# Designing a minibinder against MioC

The target was MioC from Vibrionaceae, a protein that binds the flavin cofactor FMN. The site spanned an acidic helix, a neighboring strand and several loops with both polar and hydrophobic surfaces.

Target sequence: MKELTLITGSTLGGAEYVGDHLAELLEQEGYNVNVINEGELGDVTNATHLLLVTSTHGAGDYPDNLAPMMAALKASKPDLTSLKYAIIAIGDSSYDTFCGAGKAASVLFKSLGARESAPMLEIDILDQPLPEEPAEVWLSQHKLAICE

Starting binder sequence: MPYPLDRHPTSEQRRARRAFYRKWWRRHIEPYRRRQFAIIAYFERRGRSREALYAFLRGEPPQL

A model of the two together, with the target as the first chain:
């Protein structure tokens, strides 16, 4: 059984809430989940299976607790060809930068050779005030691809 | 961050944070959603363009 690395980033805790919720569900099913609140470069380069849960800050930027990791990835350009990843993006559709952080992260991971294991989930808080609900549905649909 | 934890929280710590965030997030999100809908309605009533709406919103970071 492989370890799922679950990295979260948000300003107000929405991504952490979703991440904690999904980690509990996966752990109840016997998966090893490594939940990381402030990811670092090594957390990505040492991972084989990654789930990134992120909100968008400002005009499409990464949240402050995620931005240093993403900057380090962009600067060092590690080889991620052994990494499978999936992204849950939390955003607000009244902005033209809706889910911009998640989209930027996917582009970067792909440019470094990583493989997307499931389609990105976009959670719009104007439609989904309970973000764990769409996350559970998405996870049930993609769990084997993400975790195995 | 309203309930910070260590970088690698235990399942017990995560469970406690989840309970806090469920209540806090719901209290935070509904006023935010009402504000966003009011801003959208204001622009729609005045016939202002989507570009003007986005320019206004770009001056305020999302509360996520």
């Amino acid at each position: 059984m492989k370890e799922l690395t679950l990295i979260t980033g948000s300003t107000l805790g929405g991504a952490e809430y979703v991440g904690d919720h999904l980690a509990e569900l996966l752990e109840q099913e016997g998966y090893n989940v490594n939940v990381i609140n402030e990811g670092e470069l090594g957390d990505v380069t040492n991972a084989t299976h990654l789930l990134l849960v992120t909100s968008t800050h400002g005009a499409g930027d990464y949240p402050d607790n995620l931005a240093p990791m993403m900057a380090a990835l962009k600067a060092s350009k590690p080889d991620l060809t052994s990494l499978k990843y999936a992204i849950i993006a939390i955003g607000d559709s009244s902005y033209d930068t809706f889910c911009g952080a998640g989209k930027a992260a996917s582009v970067l991971f792909k440019s470094l050779g990583a493989r997307e294991s499931a389609p990105m989930l976009e959670i719009d808080i104007l439609d989904q005030p309970l973000p764990e609900e769409p996350a559970e549905v998405w996870l049930s649909q993609h769990k084997l691809a993400i975790c195995e | 961050m309203p309930y910070p934890l260590d970088r690698h929280p235990t399942s017990e710590q995560r469970r406690a944070r989840r309970a806090f965030y469920r209540k806090w997030w719901r209290r935070h999100i509904e006023p935010y959603r009402r504000r966003q809908f009011a801003i959208i309605a204001y622009f729609e009533r005045r016939g202002r363009s989507r570009e003007a709406l986005y320019a206004f919103l770009r001056g305020e970071p999302p509360q996520l």

The 64-residue binder had an opening loop, a long first helix, a shorter second helix and a tail. Its early arginines faced target carboxylates such as D20 and E27, the middle of its long helix lay against target I125 and L126, and its second helix met target S94, Y95 and D96.

Nothing was measured in the laboratory; all structures and effects on binding were computed by a model. Each candidate was made from the best design so far and compared with it.

## 1. S11A

With S11A, early in the binder's first helix, predicted binding was essentially unchanged. Serine only grazed target E27, as did alanine, suggesting that the hydroxyl contributed little here. Elsewhere, binder R15 gained contact with target E24, while binder I29 lost contact with target P129. The mutation was not kept.

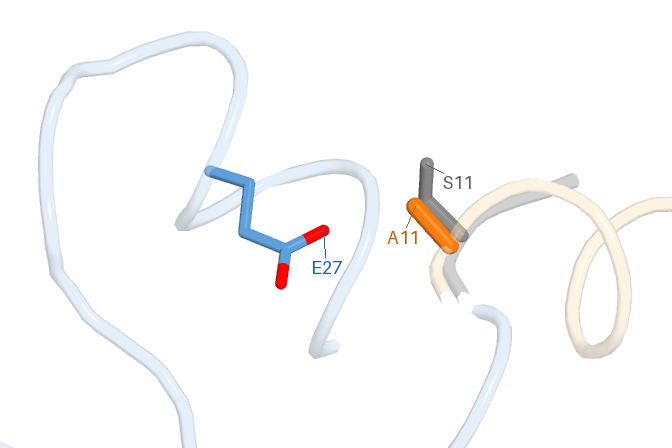
S11A beside target E27, with the old side chain in gray, the new one in orange and the target residue in blue. Throughout, dashed lines are the polar contacts of just the one model drawn; the text counts only contacts that most of the models share.

## 2. Y54F

Y54F, in the second helix, ranked worse and was dropped. The tyrosine had rested against target S94, Y95 and D96, whereas the phenylalanine variant could not be placed reliably. Phenylalanine lacks only the hydroxyl, so a wholly nonpolar side chain may have been a poor match for this polar loop.

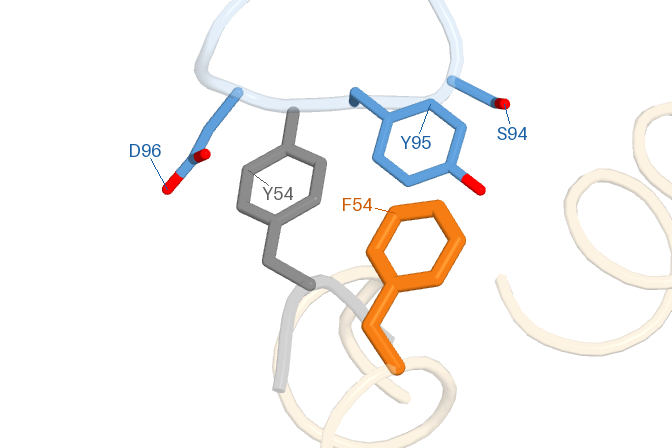
Y54F laid onto the earlier design's pose, with target S94, Y95 and D96.

## 3. M1Q

Predicted affinity fell with M1Q, at the binder's amino terminus. Methionine had lain against target G13 and E16, and glutamine left the binding arrangement uncertain. A flexible, nonpolar chain may cover the backbone around a glycine better than an amide that prefers water. Methionine stayed.

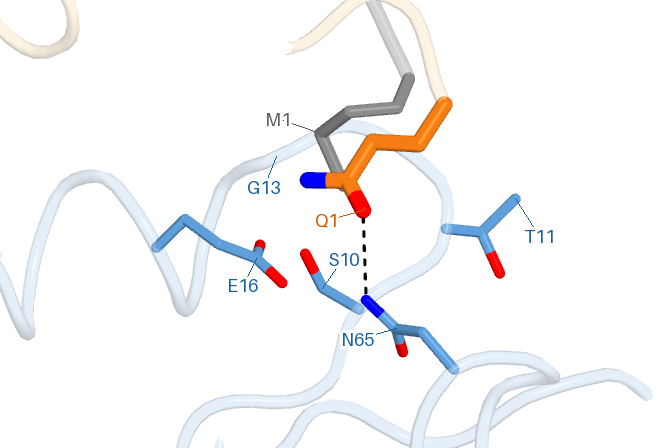
M1Q with target S10, T11, G13, E16 and N65.

## 4. R22Y

The first-helix mutation R22Y came out far behind in the prediction and was discarded. Arginine had leaned on target Y17, hydrogen-bonded to it and formed a salt bridge with target E132. Tyrosine cannot supply that positive charge, which may explain the loss, although no dependable model of the new complex emerged.

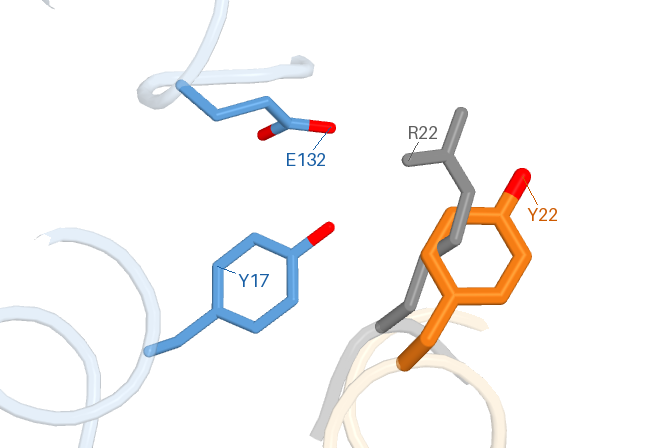
R22Y with target Y17 and E132.

## 5. L5Q

L5Q, in the opening loop, made predicted binding much weaker and was not retained. Leucine had only brushed target N37, yet the glutamine variant had no well-defined placement. So slight a contact did not explain the result; leucine may have helped shape the binder's own loop.

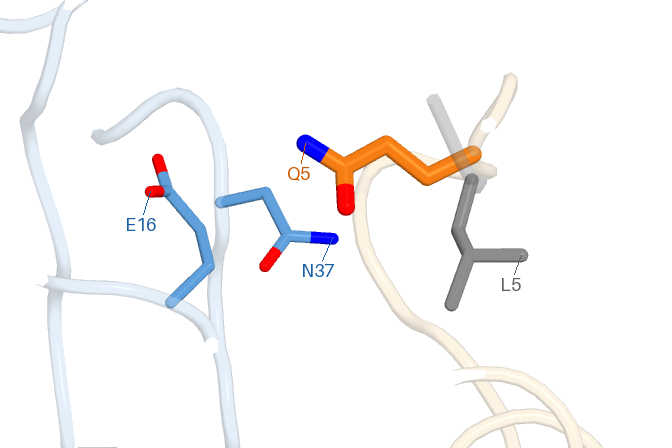
L5Q near target E16 and N37.

## 6. Y32Q

The candidate with Y32Q scored below the starting design, which remained the best so far. From the first helix, tyrosine had hydrogen-bonded to target D92 and pressed against both D92 and I125. The glutamine complex was too uncertain to interpret. Glutamine can also form hydrogen bonds, so the ring's reach and broad surface probably mattered.

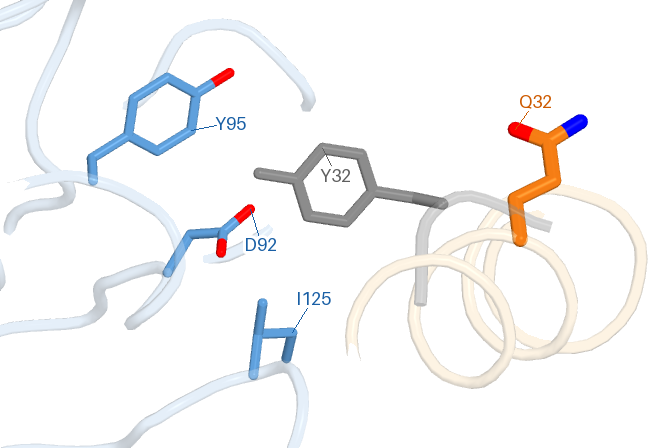
Y32Q with target D92, Y95 and I125.

## 7. E60I

Predicted affinity rose with E60I, in the tail, and this candidate became the best design so far. Both residues hydrogen-bonded to target Y95 through their backbone, and binder Q63 gained contact with target L12. Removing a negative charge may have eased repulsion from the acidic target, or the branched isoleucine may have steadied the tail.

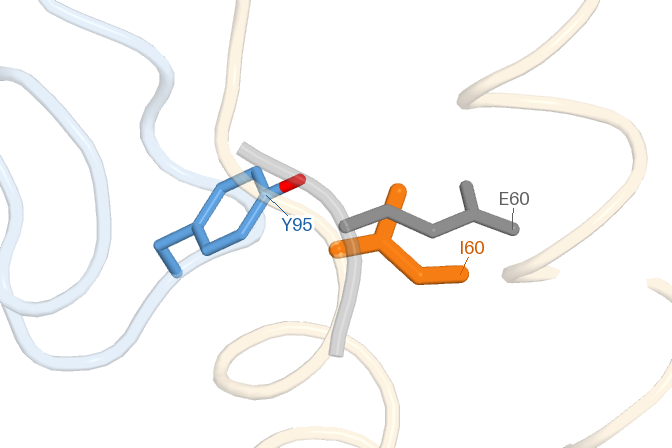
E60I beside target Y95.

## 8. R18P

Added to the E60I design, R18P ranked far worse and was dropped. This first-helix arginine had stretched along target Y17, D20 and H21, hydrogen-bonding to the histidine. The model could not settle on a position for the variant. Proline lacks both that long side chain and a backbone amide hydrogen, so it probably cost contacts and disturbed the helix.

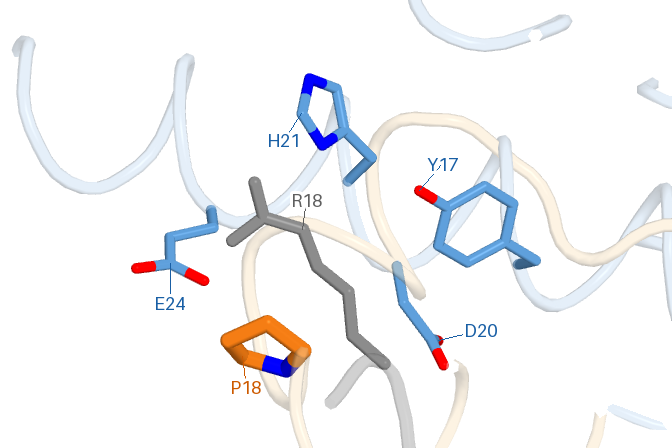
R18P laid onto the earlier design's pose, with target Y17, D20, H21 and E24.

## 9. L64Y

At the binder's last residue, L64Y sharply lowered predicted affinity. Leucine had nestled against target G91 and I125, while its backbone hydrogen-bonded to target S55 and the backbones of T11 and L12. No trustworthy arrangement was found with tyrosine. Its larger, rigid ring may not have fitted without displacing those bonds, and leucine was kept.

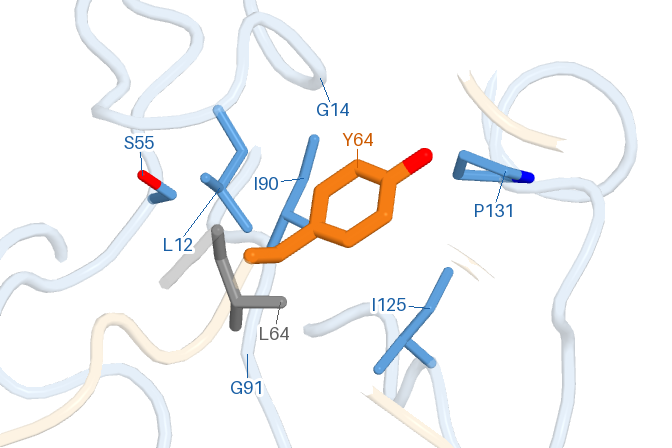
L64Y among target L12, G14, S55, I90, G91, I125 and P131.

## 10. D6P

D6P, in the opening loop, came out ahead in the prediction and was carried forward with E60I. Proline preserved the backbone hydrogen bond to target N37. Binder R7 also picked up contact with target I36, and binder S11 a hydrogen bond to target E27. Because proline restricts backbone rotation, it may have held the loop in a suitable shape; losing another negative charge could also have helped.

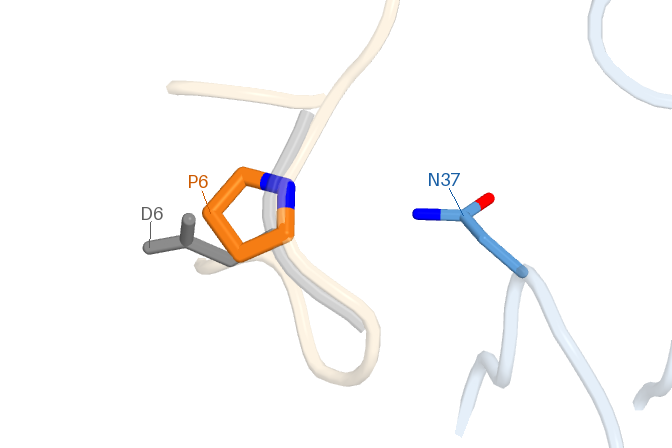
D6P beside target N37.

## 11. R14Y

Predicted binding was far weaker with R14Y than for the D6P/E60I design. In the first helix, arginine had lain against target D20 and V35 and made a salt bridge with target E27. The variant's placement was unresolved, but a neutral ring seemed a poor substitute for a flexible cation among these carboxylates. Arginine stayed.

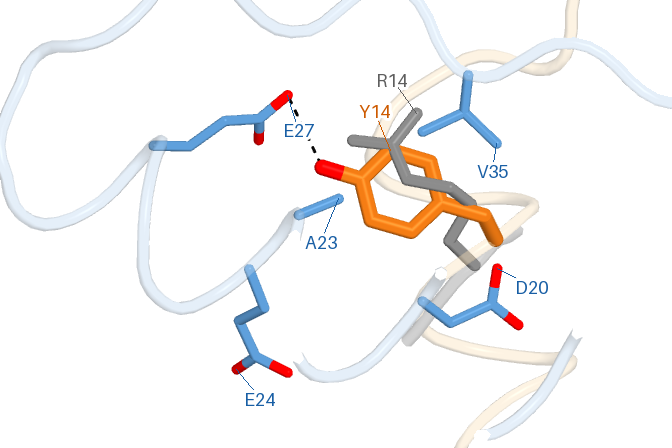
R14Y with target D20, A23, E24, E27 and V35.

## 12. L57F

L57F, in the second helix, scored far below the best design so far and was set aside. Leucine had touched target S94 and Y95, whereas phenylalanine kept only S94. Binder Q36 also lost its hydrogen bonds to target D92 and S94, and binder R7 its contact with target I36. The bulkier ring may have changed how the helices sat on the target.

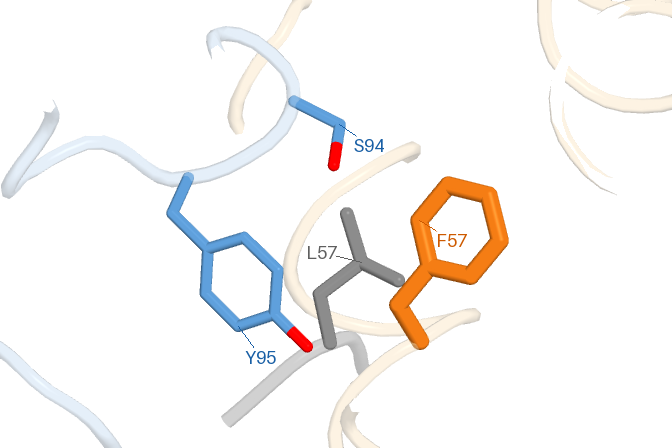
L57F with target S94 and Y95.

## 13. P62G

The tail mutation P62G ranked worse and was not kept. Proline had rested on target Y95, while glycine merely skimmed target H57 and G58. Binder R33 gained packing against target I125, but binder R7, P9 and Q63 lost contact with target I36, V35 and L12, respectively. Glycine probably removed useful surface and loosened the tail.

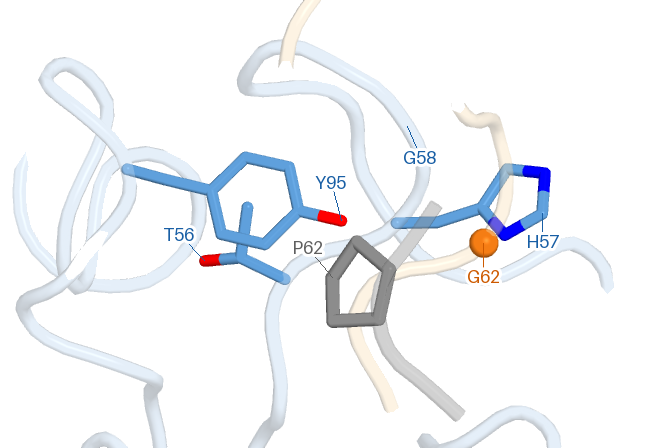
P62G with target T56, H57, G58 and Y95.

## 14. L5K

With L5K, predicted affinity fell, so leucine remained. Its light touch on target N37 gave way to no consistent contact. Nearby, binder P2 lost contact with target L12, and the backbones of binder P6 and R7 lost their hydrogen bonds to target N37. Together with L5Q, this suggested that leucine supported the opening loop in a way these polar residues could not.

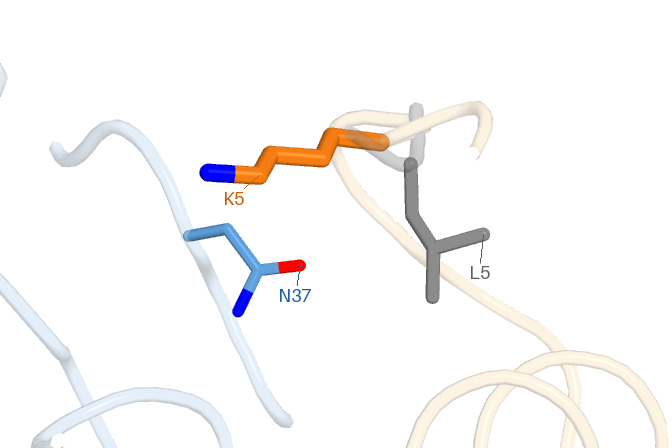
L5K near target N37.

## 15. Y54K

Y54K came out roughly level in the prediction and was not adopted. Lysine gave up tyrosine's contacts with target S94 and Y95, but stayed against D96 and formed a salt bridge with it. The charge pairing may have offset the lost packing.

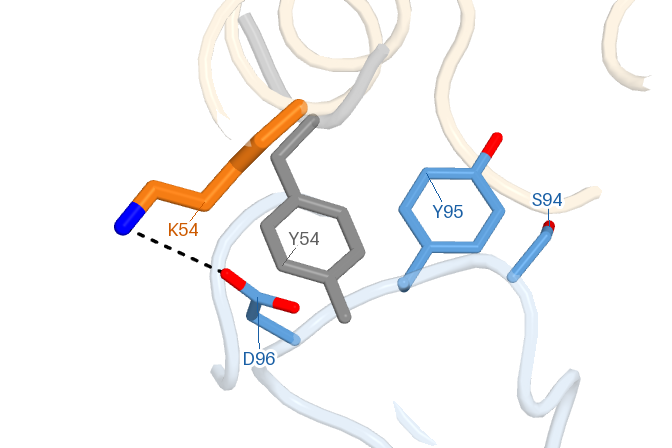
Y54K with target S94, Y95 and D96.

## 16. R26P

R26P, within the first helix, strengthened predicted binding and joined D6P/E60I in the best design so far. Proline lay against target L130, as arginine had. Binder Y21 and L64 gained contacts with target L12 and I90, respectively, while binder R7, S11 and Q63 lost their respective interactions with target I36, E27 and L12.

A compact, nonpolar ring may have suited the target leucine, or a small bend may have reseated the helix. The mixed contact changes left the cause open.

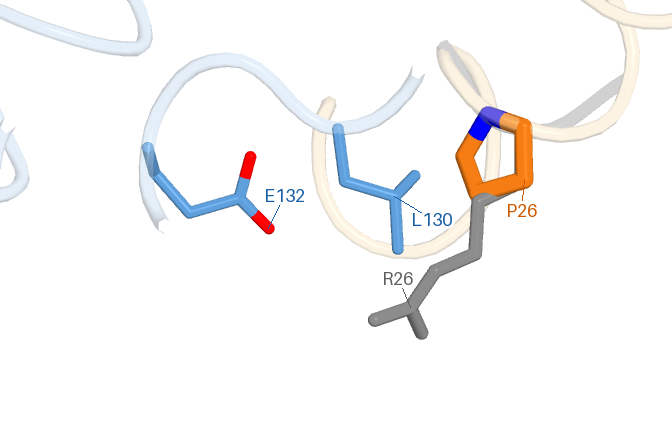
R26P with target L130 and E132.

## 17. Y54H

On the D6P/R26P/E60I design, Y54H ranked about the same and was not kept. Histidine retained contact with target Y95 and D96 but lost S94. A smaller polar ring apparently served about as well as tyrosine.

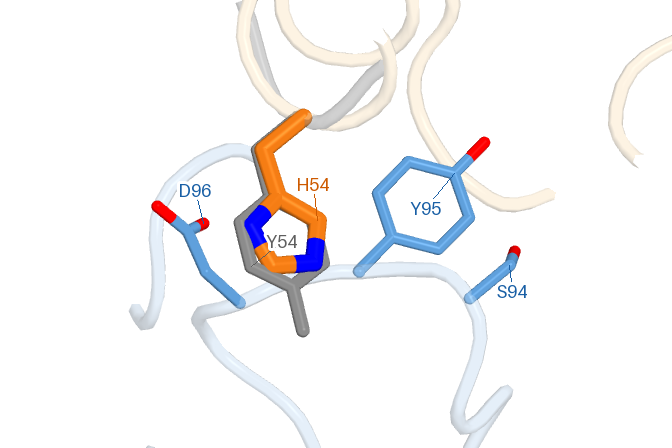
Y54H with target S94, Y95 and D96.

## 18. Y54S

Predicted affinity held about steady with Y54S, and tyrosine stayed. Serine touched only target D96, giving up S94 and Y95. Perhaps in compensation, binder R50 settled against target S94 and hydrogen-bonded to its backbone, while binder R22 gained contact with target Y17. Polarity seemed to matter more than size at position 54, although phenylalanine had been tried on an earlier design.

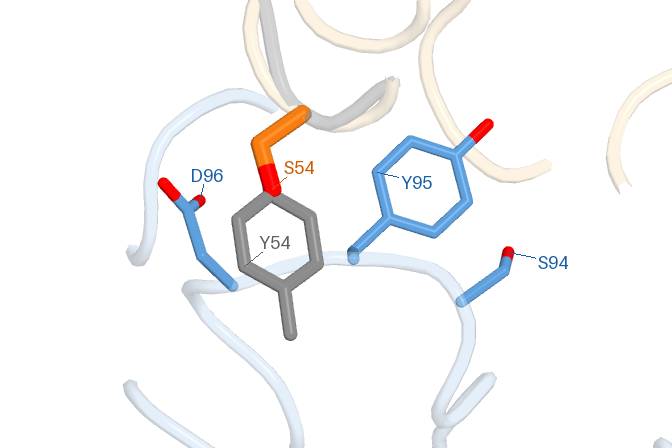
Y54S with target S94, Y95 and D96.

## The resulting design and the target's preferences

The best design overall carried D6P/R26P/E60I. It ranked far better than the start, and its interface was predicted with confidence.

Final binder sequence: MPYPLPRHPTSEQRRARRAFYRKWWPRHIEPYRRRQFAIIAYFERRGRSREALYAFLRGIPPQL

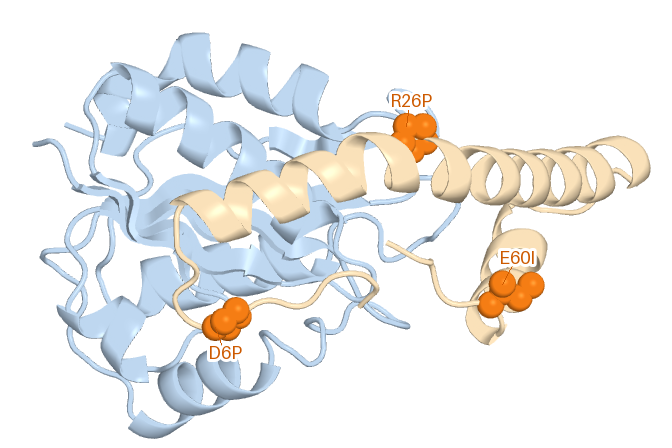
The whole final complex, with the target in pale blue, the binder in pale orange and the D6P/R26P/E60I side chains as orange spheres.

The predictions favored long, positive side chains opposite the target's acidic patches. Binder R7 paired with target E40 and D43, while binder R14, R15, R17 and R58 paired with target E27, E24, D20 and D96, respectively. Binder R18 lay along the target helix and hydrogen-bonded to its H21.

In the middle of the site, they favored aromatic and hydrophobic surface. Binder Y21 and W24 covered target L12, and binder W25, I29 and Y32 gathered around target I125. Binder Y32, R33 and Q36 added hydrogen bonds to the target's loops. Toward the tail, leucine was preferred at binder positions 57 and 64, and proline at 62, while position 54 accepted varied polar residues. Proline at 6 and 26 and isoleucine at 60 outranked the charged residues they replaced.

The predictions argued against tyrosine in place of binder R14 or R22, aromatic bulk at 57 or 64, phenylalanine at 54, glutamine at 32, glycine at 62, and the polar replacements tried at 1 and 5. Proline depended on its setting: it was favored where it preserved an existing contact, and strongly disfavored at 18, where it replaced a side chain spread along the target's helix.